Q: What chemical problem does this site on galactoside O-acetyltransferase from Bacillota pose for a nanobody?

A: It is a largely polar patch of loops and strands, with a few aliphatic side chains among serines, asparagines and charged residues. A binder must make up for the hydrogen bonds to water that it displaces.

Q: Here is the target: MIELFYRIIKKILIIFHKILNFGLYKNGVILYGIPKLINRKNINLDHNVRINGNVFIHGDGGVHIGENTTLSYGATIISTGYDVRSWDKNKINKNHKSKSINIGKNVWICANATILPGVNISDEIVVAAGSLVNSDLLESGYIYGGIPAKKLRKFYKG

And here is the starting nanobody: QVQLVESGGGLVQAGGSLRLSCAASGRTPSIVIVAWFRRAPGKEREFVAAIFWSNDGTYYTDSVKGRFTISRDHAKNTVSLQMNSLRPEDTAVYYCAATGRVSFPEEYFGSWGQGTRVTVSA

The two are predicted to dock like this:
């Protein structure tokens, strides 16, 4: 009974969230939970993108997610951070450096994977659970994983 | 639709330099990658260099690494290819192309310029 009540409330909250963010979700984005979004106007989600629960997207640098891509539970996409190149002995500032993230079509960002600023991920790539992606993943048809993510193995026939 | 116009081609002696420019207009927010391709006489068109529109990530074919530099002017919607230490085998028609995909194969590029000719004499 309590479990059913929470499921109903969650569905209602998802509906309201989609209505309030129509421009972001207009391309047929499928939500299984409400993501935490920062700077939504800089986030572009293509057709049939799927977003699971506990997803975080920081859009300050721009985030583009291609058609049919899935963000699994806890996936974290961060397009900004402090610019440590400006830090010097006895002088630390907290200025941000933002770089856009481009994720291609038919990509699977598995549970709790983290994508860092400026990363480009080509079409048809799997990012294994718990991975940290700090460099471009450009060879389609492969699974990448680890901290930092590295190429692991190829898909069967495509 | 994105429209692309190349400029900067010409005749240069081996060891010289040229700077190609590609001006983009139209629906430029839809661009993900701008790339340079080239076609040498009697050969298939080949990838030269690419830049990601939004984050300036760059990629080069092996034969031009260290000699060519692709860059973007964020204010002007232009992409440049600085070609240094030119060799006779760099002689080709150079094409600017754009795609909305995160992919490098030529077939995914939907917008193409007319081409600009580069001739490198011995």

How should I read the comparisons?

A: All structures and outcomes come from computational assessment of the interface, not from experiment. Each round is compared with the working design, the best so far. Numbering is sequential along each chain, not an antibody scheme.

Q: Is binding lost with Phe52 to Lys plus Phe104 to Ile?

A: Yes, predicted binding declines sharply. The binder's Phe52, in CDR2, rests against target Asn120, and Phe104, in CDR3, against target Leu138. The variant has no reliable pose. Replacing a packing ring with a charge may be costly, but the two edits aren't separated.

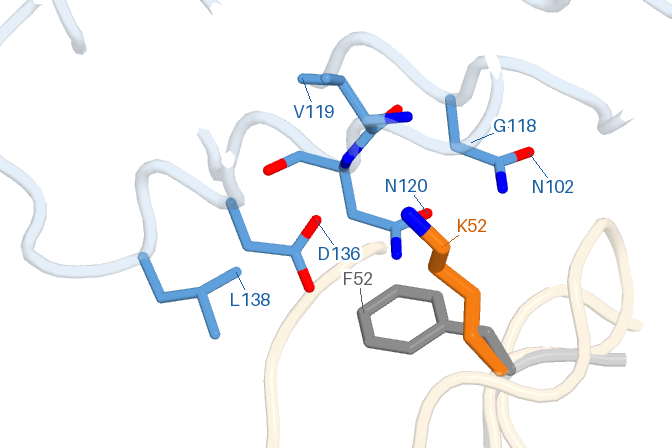
Phe52 to Lys laid onto the earlier pose, with the old side chain gray, the new one orange and target residues, including Asn120 and Leu138, blue. Throughout, dashed lines are the polar contacts of just the one model drawn; the description keeps to bonds found in a majority of the models.

Q: Where does a variant with Val32 to Tyr, Val102 to Tyr and Ser103 to His stand?

A: Far behind the working design in predicted binding, with no dependable placement. Binder Val102, in CDR3, nestles against target Asn102, Gly104, Ile121 and Ser122, and its backbone hydrogen-bonds to Ser122. Tyrosine may be too large there. Val32, in CDR1, has no steady contact and Ser103 only grazes target Asp123, though their edits could also matter.

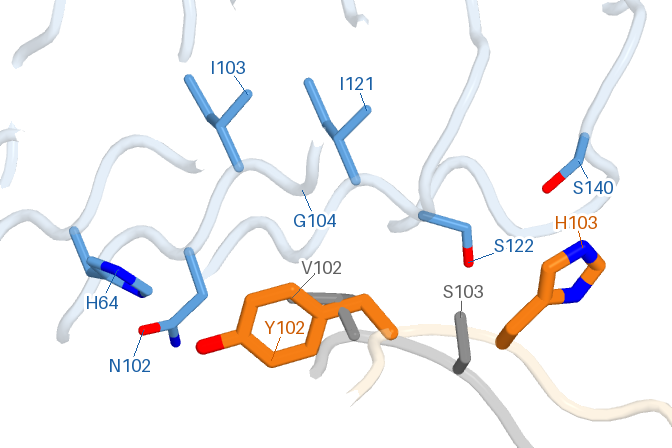
Val102 to Tyr and Ser103 to His, near target Asn102, Ile121 and Ser122.

Q: Would I regret ordering Ser54 to Thr, Asn55 to Phe and Tyr59 to Ala together?

A: Probably; predicted binding gets much worse, and the pose is uncertain. In CDR2, Ser54 hydrogen-bonds to target Ser100 and Asn102, and Asn55 to target Asn120 and the backbones of Ser100 and Gly118. Binder Tyr59 bonds to target Asp136 and lies against it and Leu138. Phenylalanine and alanine side chains cannot make such bonds, a plausible cause.

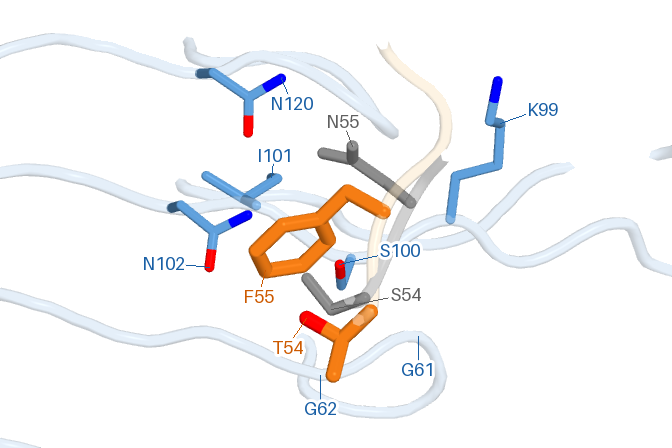
Asn55 to Phe and Ser54 to Thr laid onto the earlier pose, near target Ser100, Asn102 and Asn120.

Q: Should I expect Ser54 to Thr with Asn55 to Ser to boost binding?

A: No, expect a steep decline, with no trustworthy pose in the prediction. Staying polar seems insufficient. Serine may not reach the target partners of Asn55, and threonine's extra methyl may crowd target Ser100 and Asn102. Either edit could be responsible.

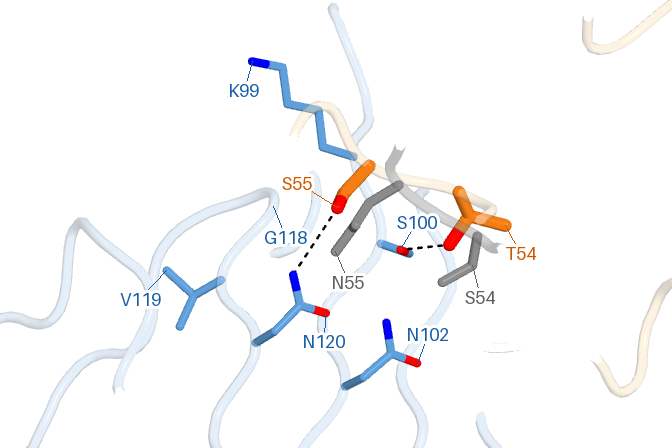
Asn55 to Ser and Ser54 to Thr, near target Ser100, Asn102, Gly118 and Asn120.

Q: Is binding lost with Phe104 to Leu alone?

A: Yes, predicted binding declines. Leucine is still hydrophobic but may offer target Leu138 less surface than the ring does. With no reliable pose, that remains a guess.

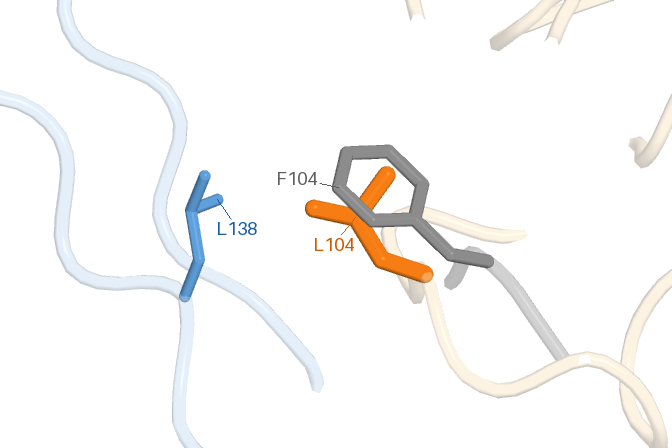
Phe104 to Leu, beside target Leu138.

Q: Where does Ile33 to Val combined with Phe104 to Leu stand?

A: Ahead in predicted binding, so both edits enter the working design. Leu104 keeps the contact with target Leu138, and binder Val102 gains one with target Asn120. Compared with the previous round, the difference is Val33, in CDR1. Neither it nor isoleucine steadily touches the target, so it may help by changing how the loops settle, at least alongside Leu104.

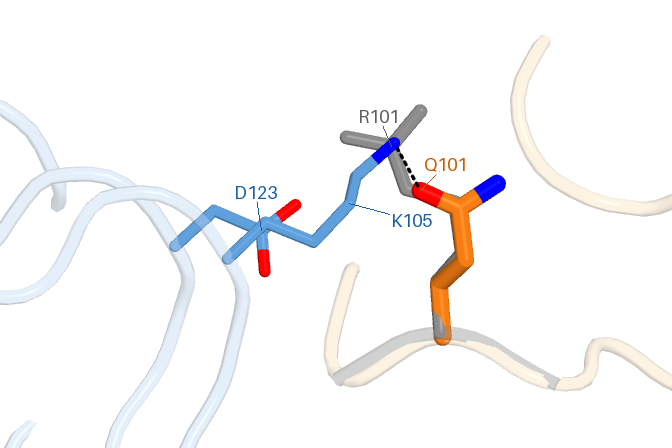
Arg101 to Gln, near target Lys105 and Asp123.

Q: One round falls between those two, on the starting design. Would I regret ordering its edit, Arg101 to Gln?

A: Probably; predicted binding gets much worse, with no dependable pose. Binder Arg101, in CDR3, forms a salt bridge with target Asp123, despite lying against the like-charged target Lys105. Neutral glutamine cannot keep that bridge, the likely cost. The working design goes forward with Arg101, Val33 and Leu104.

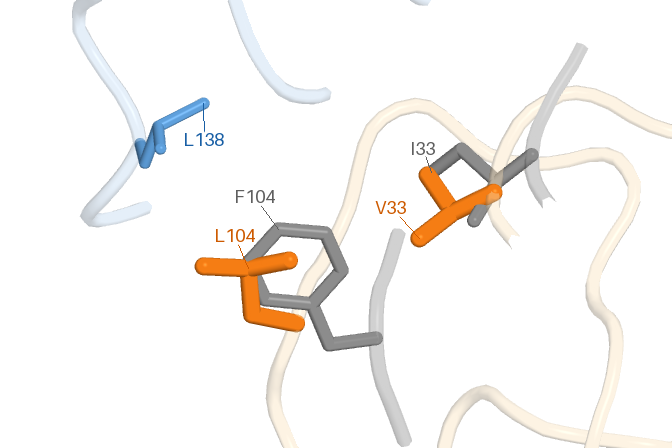
Phe104 to Leu and Ile33 to Val, with target Leu138.

Q: Should I expect a boost from Val32 to Ile, Ser54 to Gly and Pro105 to Glu?

A: Yes, a boost is predicted, and all three carry forward. Ile32 now brushes target Asn102. Gly54 gives up serine's side-chain bonds, but its backbone bonds to target Ser100, as does that of binder Asn55. Position 105, in CDR3, has no steady contact before or after. No single edit can take the credit.

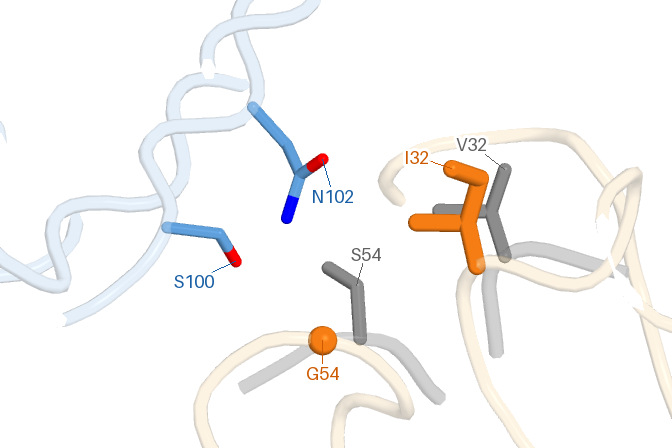
Ser54 to Gly and Val32 to Ile, near target Ser100 and Asn102.

Q: Is binding lost with Tyr59 to Asn plus Val102 to Ile?

A: Yes, predicted binding falls steeply, and no clear pose emerges. Asparagine probably lacks tyrosine's reach to target Asp136 and Leu138, while isoleucine may overfill valine's place beside target Ile121 and Ser122. Their shares of the loss are unknown.

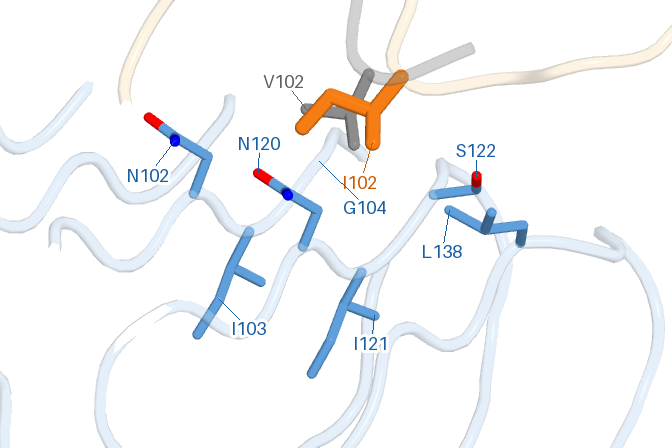
Val102 to Ile, near target Asn102, Asn120, Ile121 and Ser122.

Q: Where does Phe52 to Leu stand?

A: Behind the working design in predicted binding. Leucine touches target Asn120 and Leu138, as the ring does. However, binder Gly54 and Asn55 lose their hydrogen bonds to target Ser100, and Asn55 gains one to target Asp136. The ring may help hold CDR2 in position.

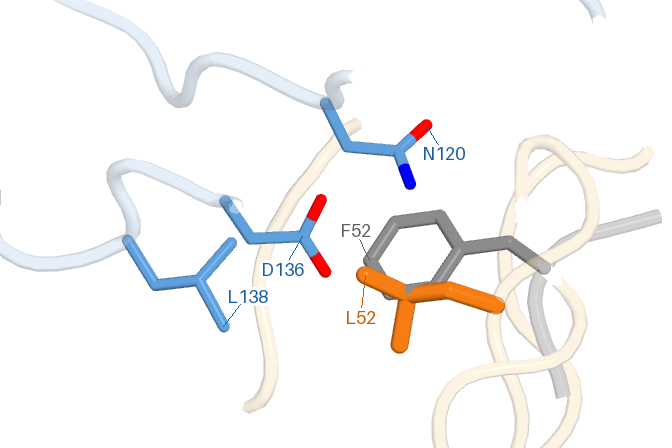
Phe52 to Leu, near target Asn120, Asp136 and Leu138.

Q: Is Asp56 to Glu something I'd regret ordering?

A: No, it improves predicted binding and joins the working design. This CDR2 side chain lengthens while keeping its charge. Neither version steadily meets the target, so the contacts don't explain the gain.

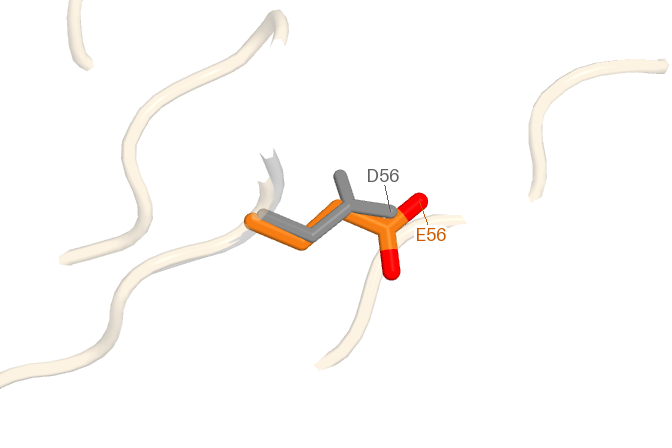
Asp56 to Glu, with no target residue close enough to draw.

Q: Should I expect Arg101 to Asn to boost binding?

A: No, a large decline is predicted. Asn101 makes no lasting target contact. As with glutamine, losing the salt bridge to target Asp123 seems to outweigh any relief from repulsion by target Lys105.

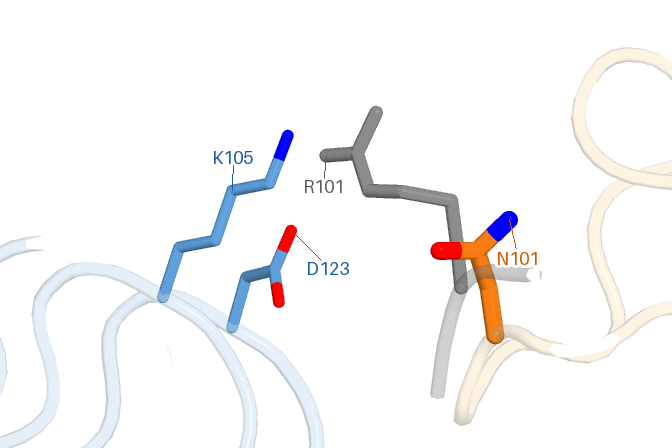
Arg101 to Asn, near target Lys105 and Asp123.

Q: Is binding lost with Gly54 to Ser?

A: No, predicted binding improves, and serine is kept. In the working design, Gly54 by now only skims target Ser100, whereas serine hydrogen-bonds to both Ser100 and Asn102 of the target. This suggests the earlier three-edit gain may have come despite glycine.

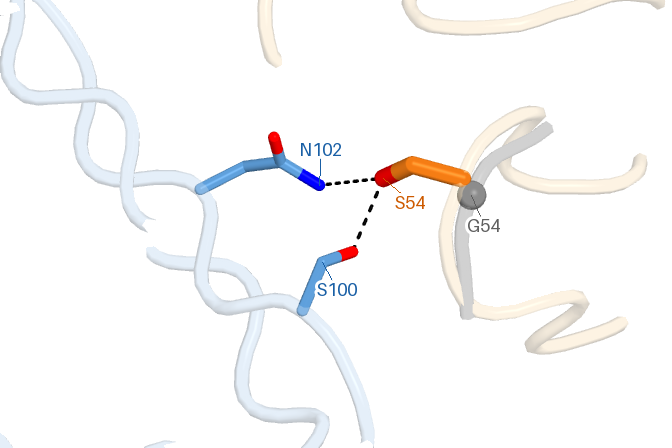
Gly54 to Ser, near target Ser100 and Asn102.

Q: Where does a variant with Phe52 to Met, Ser54 to Tyr and Val102 to Tyr stand?

A: Far behind in predicted binding, without a credible pose. It removes the ring against target Asn120 and Leu138 and puts bulky tyrosines where small residues fit closely. Crowding is plausible, but no edit is isolated.

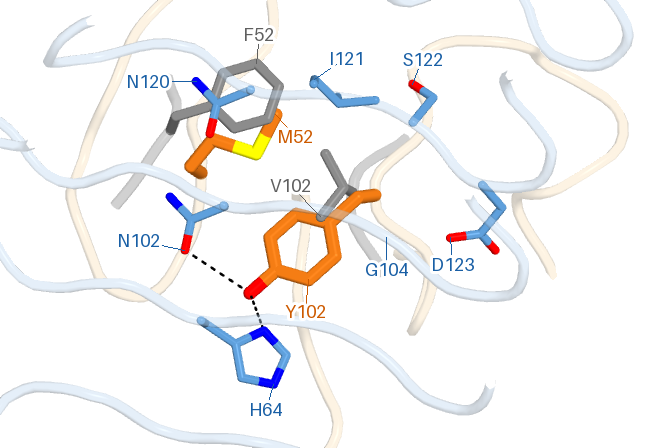
Val102 to Tyr and Phe52 to Met, near target Asn102, Asn120 and Ser122.

Q: Would I regret ordering Asn55 to Asp?

A: Probably; predicted binding gets much worse. Asp55 keeps the bond to target Asn120 but loses those to Ser100 and Gly118, and binder Ser54 loses its bond to target Asn102. Aspartate lacks the amide's hydrogen-bond donor and brings a negative charge near target Asp136, both likely penalties.

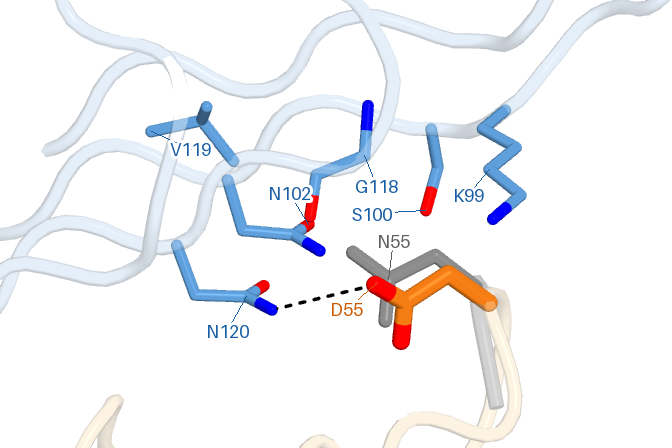
Asn55 to Asp, near target Ser100, Gly118 and Asn120.

Q: Which design is best overall?

A: The one carrying Val32 to Ile, Ile33 to Val, Asp56 to Glu, Phe104 to Leu and Pro105 to Glu. Its interface is confidently modelled, and its predicted binding is far ahead of the start: QVQLVESGGGLVQAGGSLRLSCAASGRTPSIIVVAWFRRAPGKEREFVAAIFWSNEGTYYTDSVKGRFTISRDHAKNTVSLQMNSLRPEDTAVYYCAATGRVSLEEEYFGSWGQGTRVTVSA

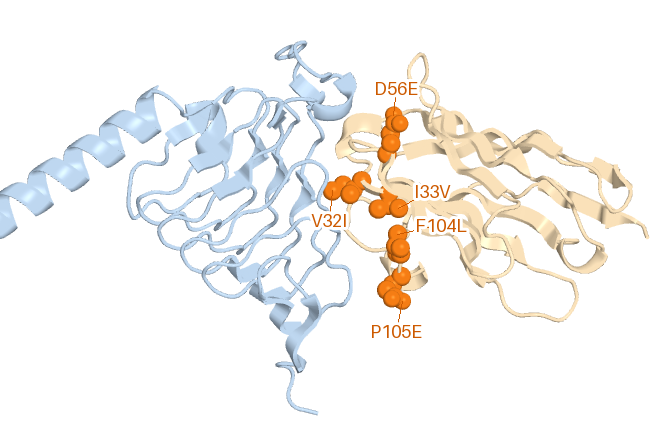
The final complex, with the target pale blue, the binder pale orange and side chains that differ from the start as orange spheres.

Q: What does this target want from a binder?

A: In CDR2, the predictions favor a small hydroxyl at 54 for target Ser100 and Asn102, and a neutral amide at 55 for target Ser100, Gly118 and Asn120. Aromatics flank them, with Phe52 against target Asn120 and Leu138, and Tyr59 reaching target Asp136.

In CDR3, they favor a positive Arg101 for target Asp123, a compact Val102 beside target Ile121 and Ser122, and a hydrophobe at 104 for target Leu138, where leucine comes out ahead only with Val33. The cases for Tyr59 and Val102 rest on contacts and combined edits.

They disfavor neutral amides at 101, an acid at 55, losing the ring at 52 and, less certainly, added bulk at 54 or 102. Positions with no steady target contact, such as 33 and 56, can still reward small changes.